The target was a DUF6265 domain-containing protein, with this sequence: MPRLQPLAWMLGSWQRTGLPEGDCGYERWHPDGSGFAGVGARLKDGRLVFEERLRLEADSDGVFYVADVAENTHPVRFRLVAQAGHRAIFENPEHDFPKRIAYRLDGDVLEVSTSGNGREVVFRFRRSSAATLDRGD

The starting design was a 78-residue helical minibinder: MSKIEEIKKTAKELEEKIKEVSEDMYKDFKEFYEAFIEEGEPISFLIQYYLYEKYPKEVSDEILDLMKKFVKLVQEVQ

At the site, the target's strands presented basic residues (Arg16, Arg42, Lys44, Arg47, Arg119) among hydrophobic ones (Val49, Phe50, Val69, Val121, Phe123). Its loops added Glu71 to Thr73 and His95 to Pro98. All structures and binding outcomes here were computed, and none was checked by experiment. Each step altered the best binder so far, the working design, and its changes were kept only if predicted binding improved.

## Step 1: Positions 53 and 61

The binder's first changes were Glu53 to Val and Asp61 to Asn. Glu53 had formed salt bridges with target Arg16 and Arg42 and rested against Val121 and Phe123; Asp61 had grazed target Lys44 and Arg47. With these in place, the binder was predicted to fall far short of the starting design. No reliable pose emerged, perhaps because this basic surface needed the lost negative charge.

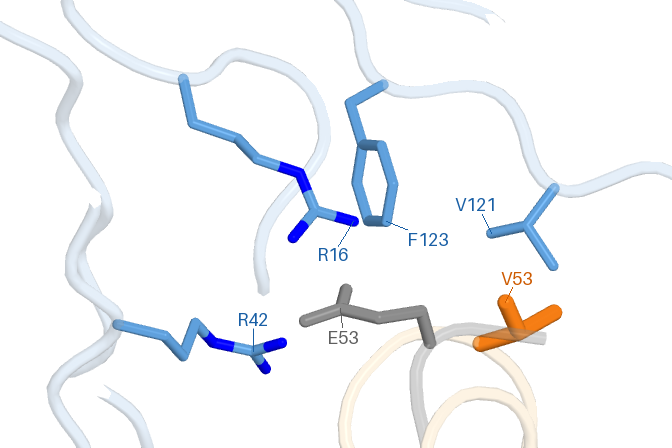
Glu53 to Val near target Arg16 and Arg42, with the old side chain gray, the new one orange and target residues blue. Each close-up shows one of several predicted models, with close polar atoms joined by dashes; a bond that most other predictions lack is treated as absent in the text.

## Step 2: Positions 52 and 64

Next came Tyr52 to Glu and Leu64 to Tyr. Both old residues had leaned on target Val49, and Tyr52 on Arg42 too. The pair was predicted to weaken binding. Tyr64 met target Lys44 and Val49, but Glu52 made little contact, and binder Asp65 lost its salt bridge to target Arg47. Extra charge apparently could not replace aromatic packing.

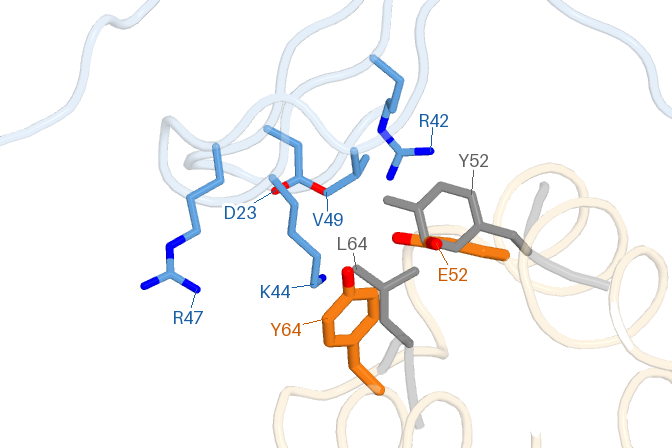
Tyr52 to Glu and Leu64 to Tyr, with target Arg42, Lys44 and Val49.

## Step 3: Positions 28 and 56

Asp28 to Glu lengthened an acid paired with target Arg119, while Pro56 to Ala removed a ring resting on target Pro20. The changes made the modelled binder stickier, and both stayed. Neither new residue touched much, but binder Gln48 reached target Phe50, binder Tyr49 reached target Phe123, and binder Asp61 paired with target Lys44. Removing a helical proline may have let its neighbours settle.

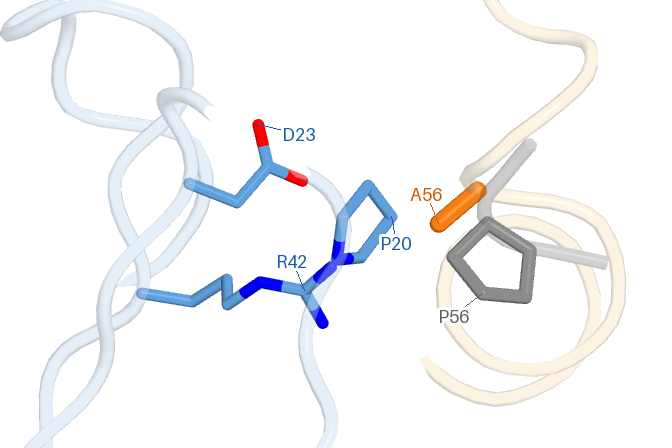
Pro56 to Ala, with target Pro20, Asp23 and Arg42.

## Step 4: Positions 7 and 46

Ile7 to Val, with no lasting target contact, accompanied Leu46 to Asn, which replaced a side chain lying against target Phe97. Predicted binding went up, giving a new working design. The pose shifted: Asn46 hydrogen-bonded to target Asn72 and met Pro98, while binder Ser44 hydrogen-bonded to target Asp96. A polar residue plausibly suited these loops.

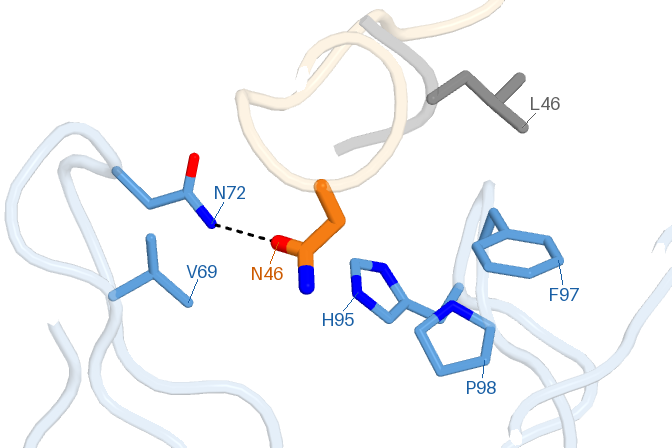
Leu46 to Asn near target Asn72, Phe97 and Pro98, with the old binder laid onto the new pose.

## Step 5: Positions 28 and 47

The changes were Glu28 to Arg and Ile47 to Leu. By now Glu28 paired with target Arg119, and Ile47 sat against target Asp96 and Phe97. Under these changes, computed binding was far worse. Neither replacement held a contact, and binder Glu31 also lost target Arg119, suggesting repulsion between the arginines.

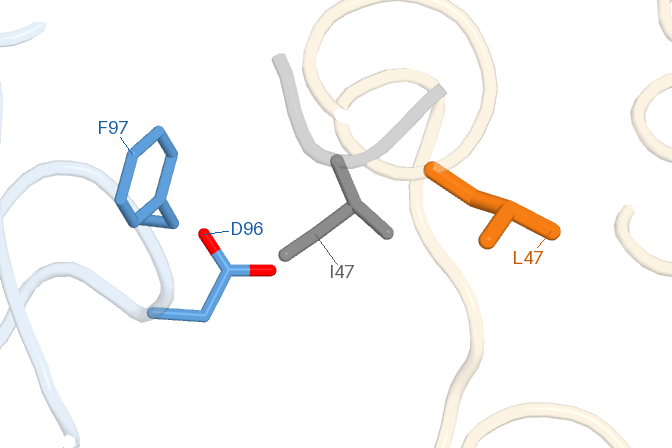
Ile47 to Leu, with target Asp96 and Phe97.

## Step 6: Positions 28 and 52

Glu28 to Leu replaced that same partner of target Arg119, and Tyr52 to Leu replaced the ring against target Arg42 and Val49. The modelled binder appeared to trail the working design badly. Leu28 made no stable contact, Leu52 only brushed the target, and binder Glu31 again lost its salt bridge. Leucine seemed to supply neither the charge nor the reach required.

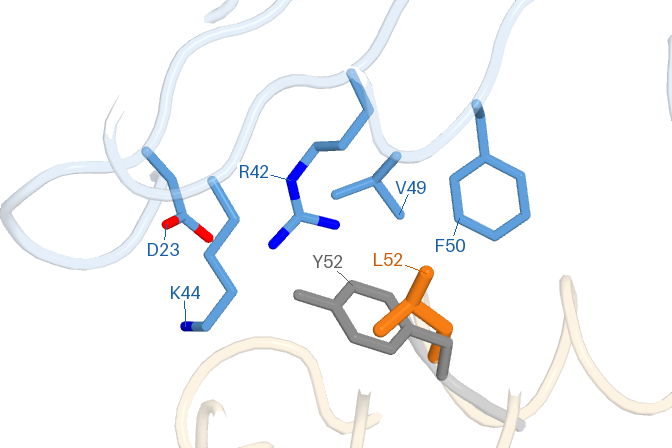
Tyr52 to Leu, with target Arg42 and Val49.

## Step 7: Positions 45 and 61

Then came Phe45 to Leu and Asp61 to Glu. Phe45 had nestled against target Phe50, Val69 and Glu71, and Asp61 had bridged target Lys44 and Arg47. The calculation predicted weaker binding. Leu45 rested only on target Asn72; Glu61 kept target Arg47 but approached the like-charged Asp45. Lost packing and repulsion could both have contributed.

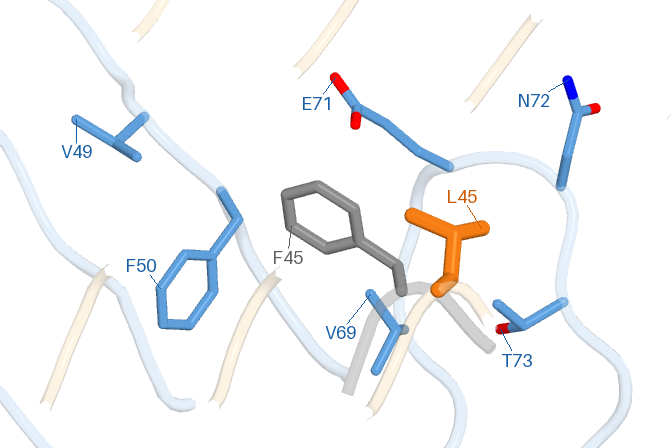
Phe45 to Leu, with target Phe50, Val69, Glu71 and Asn72.

## Step 8: Positions 43 and 65

Ile43 to Val trimmed a residue skimming target Asp96, and Asp65 to Asn neutralized a partner of target Arg47. Together they made the modelled binder far less sticky. Val43 still skimmed, but Asn65 lost hold, and binder residues 45 to 47 shed contacts with the target's loops. The missing salt bridge seemed the likelier cause.

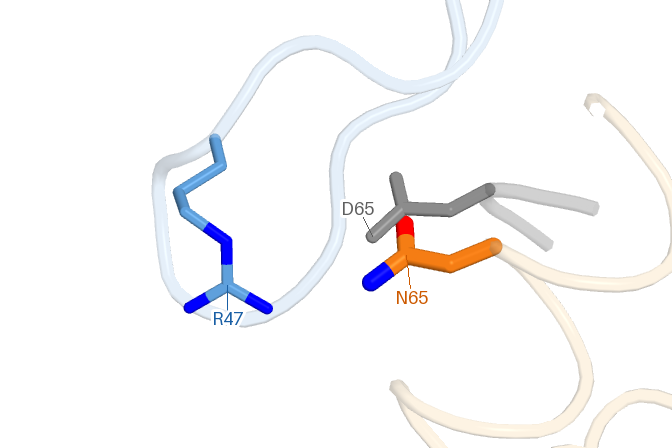
Asp65 to Asn, with target Arg47.

## Step 9: Positions 45 and 53

Phe45 to Ile removed the ring against target Phe50, Val69 and Glu71; Glu53 to Trp removed the acid bridging target Arg16 and Arg42. Predicted binding dropped steeply. Ile45 scarcely reached the target. Trp53 lay against target Arg42, Phe50, Val121 and Phe123, but that bulk apparently could not offset the lost charge and ring.

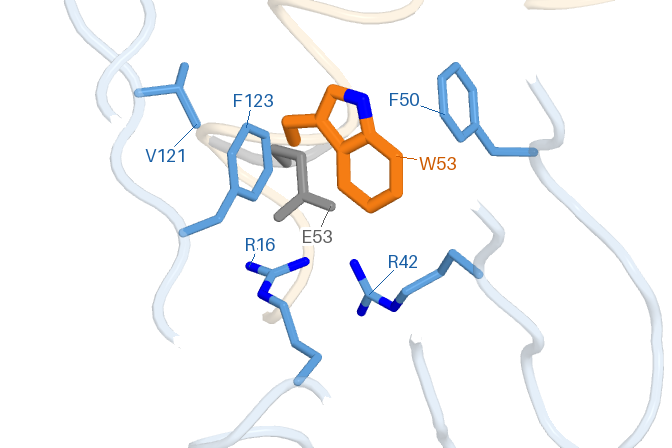
Glu53 to Trp, with target Arg16, Arg42, Phe50, Val121 and Phe123.

## Step 10: Positions 27 and 32

This step combined Lys27 to Asn and Phe32 to Leu. Lys27 had no regular partner, while Phe32 leaned on target Arg119. Computed binding was better, and both changes were carried forward. Asn27 stayed free and Leu32 only grazed that arginine, so the contacts did not explain the gain.

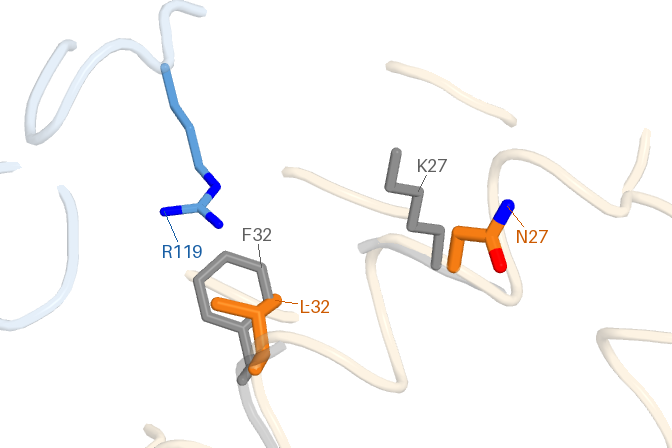
Phe32 to Leu and Lys27 to Asn, with target Arg119.

## Step 11: Positions 32 and 71

Leu32 to Ile and Val71 to Met altered residues that had brushed target Arg119 and Glu71, respectively. The binder was predicted to underperform the working design. Ile32 settled against the arginine, but Met71 found no partner, and binder Lys68 lost its bonds to target Glu71 and the Val49 backbone. That disruption may have outweighed the added packing.

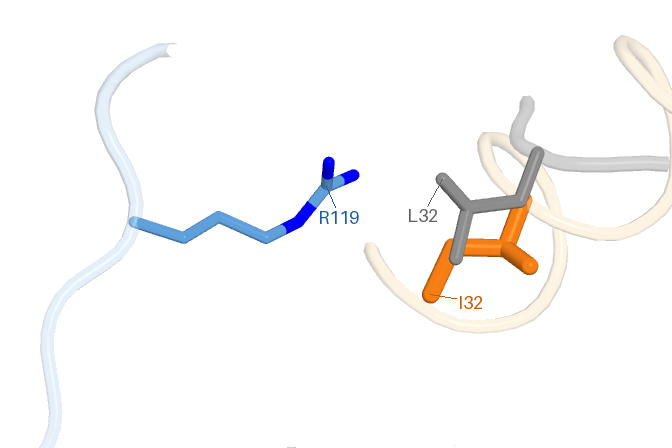
Leu32 to Ile, with target Arg119.

## Step 12: Positions 46 and 75

Next were Asn46 to Leu and Gln75 to Tyr. Both amides had hydrogen-bonded to target Asn72, and Gln75 also to target Thr73. The pair was predicted to weaken binding greatly. No dependable pose remained, possibly because these hydrogen bonds had come to anchor the shifted binder.

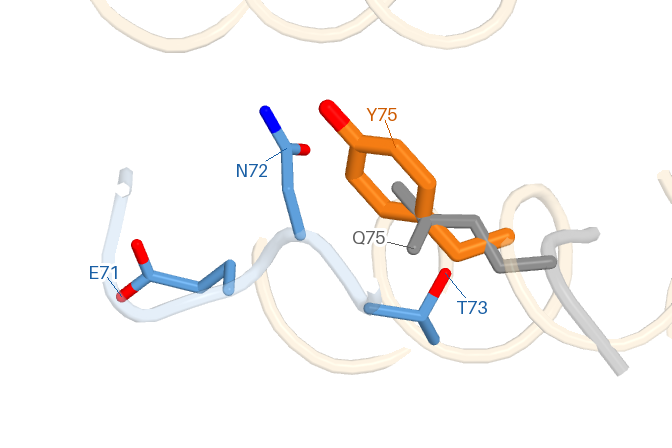
Gln75 to Tyr near target Glu71, Asn72 and Thr73, with the variant laid onto the earlier design's pose.

## Step 13: Positions 32 and 35

Leu32 to Ile returned, now with Ala35 to Gly. Leu32 had lightly touched target Arg119; Ala35 had no persistent contact. The modelled binder became stickier and took over as the working design. Ile32 again lay against the arginine, while Gly35 stayed free. The contrast with step 11 suggested that Met71 had been harmful, Gly35 helpful, or both.

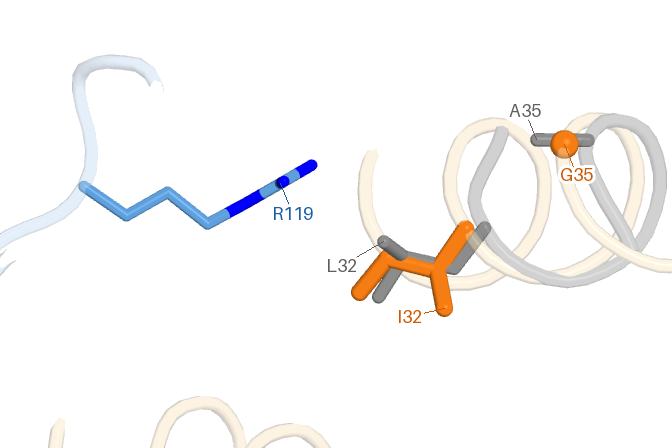
Leu32 to Ile and Ala35 to Gly, with target Arg119.

## Step 14: Positions 43 and 53

Ile43 to Met changed the residue skimming target Asp96, and Glu53 to Ser changed the partner of target Arg16 and Arg42. Predicted binding moved sharply downward. Met43 remained marginal. Ser53 still touched target Val121 and Phe123 but formed no salt bridges, again pointing to charge.

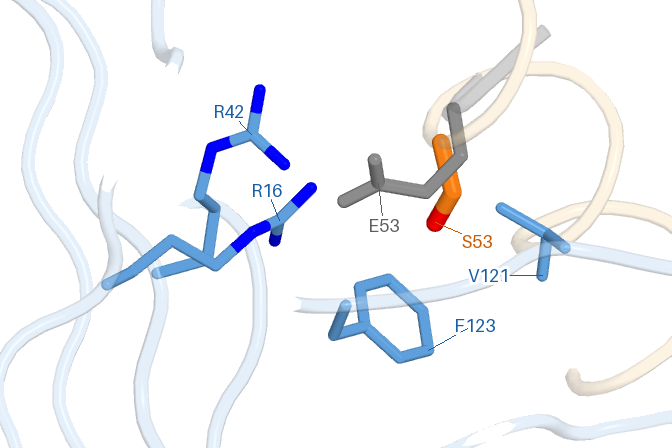
Glu53 to Ser, with target Arg16, Arg42, Val121 and Phe123.

## Step 15: Positions 28 and 53

Glu28 to Asp shortened the acid at target Arg119, while Glu53 to Lys reversed the charge facing target Arg16 and Arg42. Computed binding was far worse, with no trustworthy pose. Asp28 had made a salt bridge in the starting design, so repulsion of Lys53 was the stronger suspect.

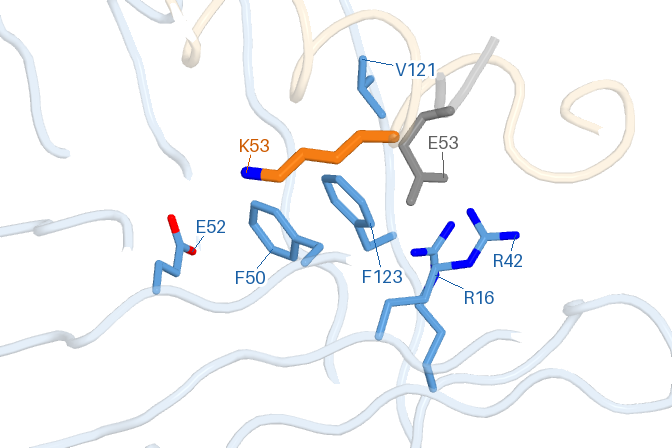
Glu53 to Lys, with target Arg16, Arg42, Val121 and Phe123.

## Step 16: Positions 46 and 52

Here the changes were Asn46 to Asp and Tyr52 to Phe. Asn46 had touched target Asn72 and Pro98, and Tyr52 had touched target Val49. The binder was predicted to lag the working design. Asp46 kept its hydrogen bond but lost the proline, while Phe52 met target Arg42, Lys44 and Val49. Binder Val59 and Lys68 lost hydrogen bonds, so the cost may have been partly indirect.

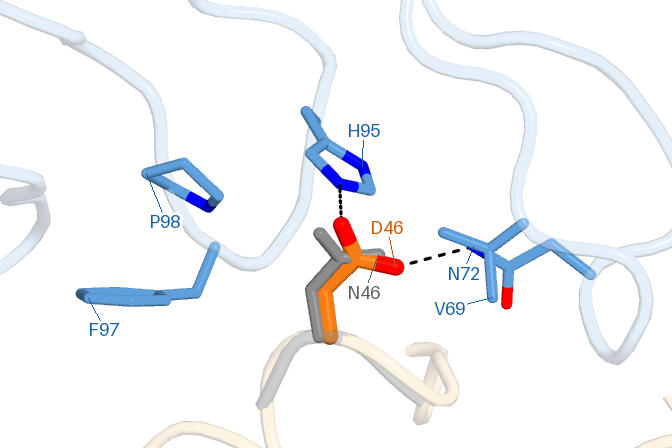
Asn46 to Asp, with target Asn72, His95 and Pro98.

## The resulting design

The best design came from step 13 and was predicted to bind far better than the start, with a confidently modelled interface. It carried Ile7 to Val, Lys27 to Asn, Asp28 to Glu, Phe32 to Ile, Ala35 to Gly, Leu46 to Asn and Pro56 to Ala.

Its sequence was: MSKIEEVKKTAKELEEKIKEVSEDMYNEFKEIYEGFIEEGEPISFNIQYYLYEKYAKEVSDEILDLMKKFVKLVQEVQ

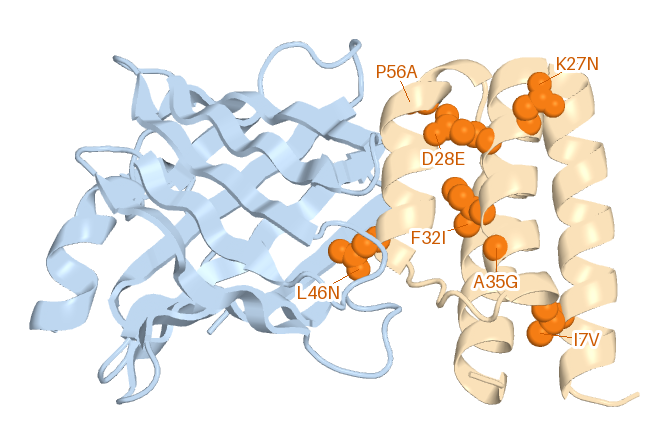
The final complex, with the target pale blue, the binder pale orange and side chains that differ from the start as orange spheres.

So what did this target want? The predictions favored binder acids facing its basic residues: Glu53 at target Arg16 and Arg42, Glu28 and Glu31 at target Arg119, Asp61 at target Lys44 and Arg47, and Asp65 at that same Arg47. They favored binder aromatics at 45 and 52 over the hydrophobic strands, alongside the unvaried Tyr49 and Tyr50. At the target's loops, they favored neutral hydrogen-bonding groups on the binder, namely Ser44, Asn46 and Gln75, with binder Ile47 against target Phe97 and binder Lys68 paired with target Glu71.

Because changes came in pairs, single-position lessons remained inferences. Still, the predictions argued against neutralizing or reversing the binder's acids at 28, 53 and 65, replacing its rings at 45 and 52 with smaller side chains, or trading its loop-facing amides for hydrophobic bulk.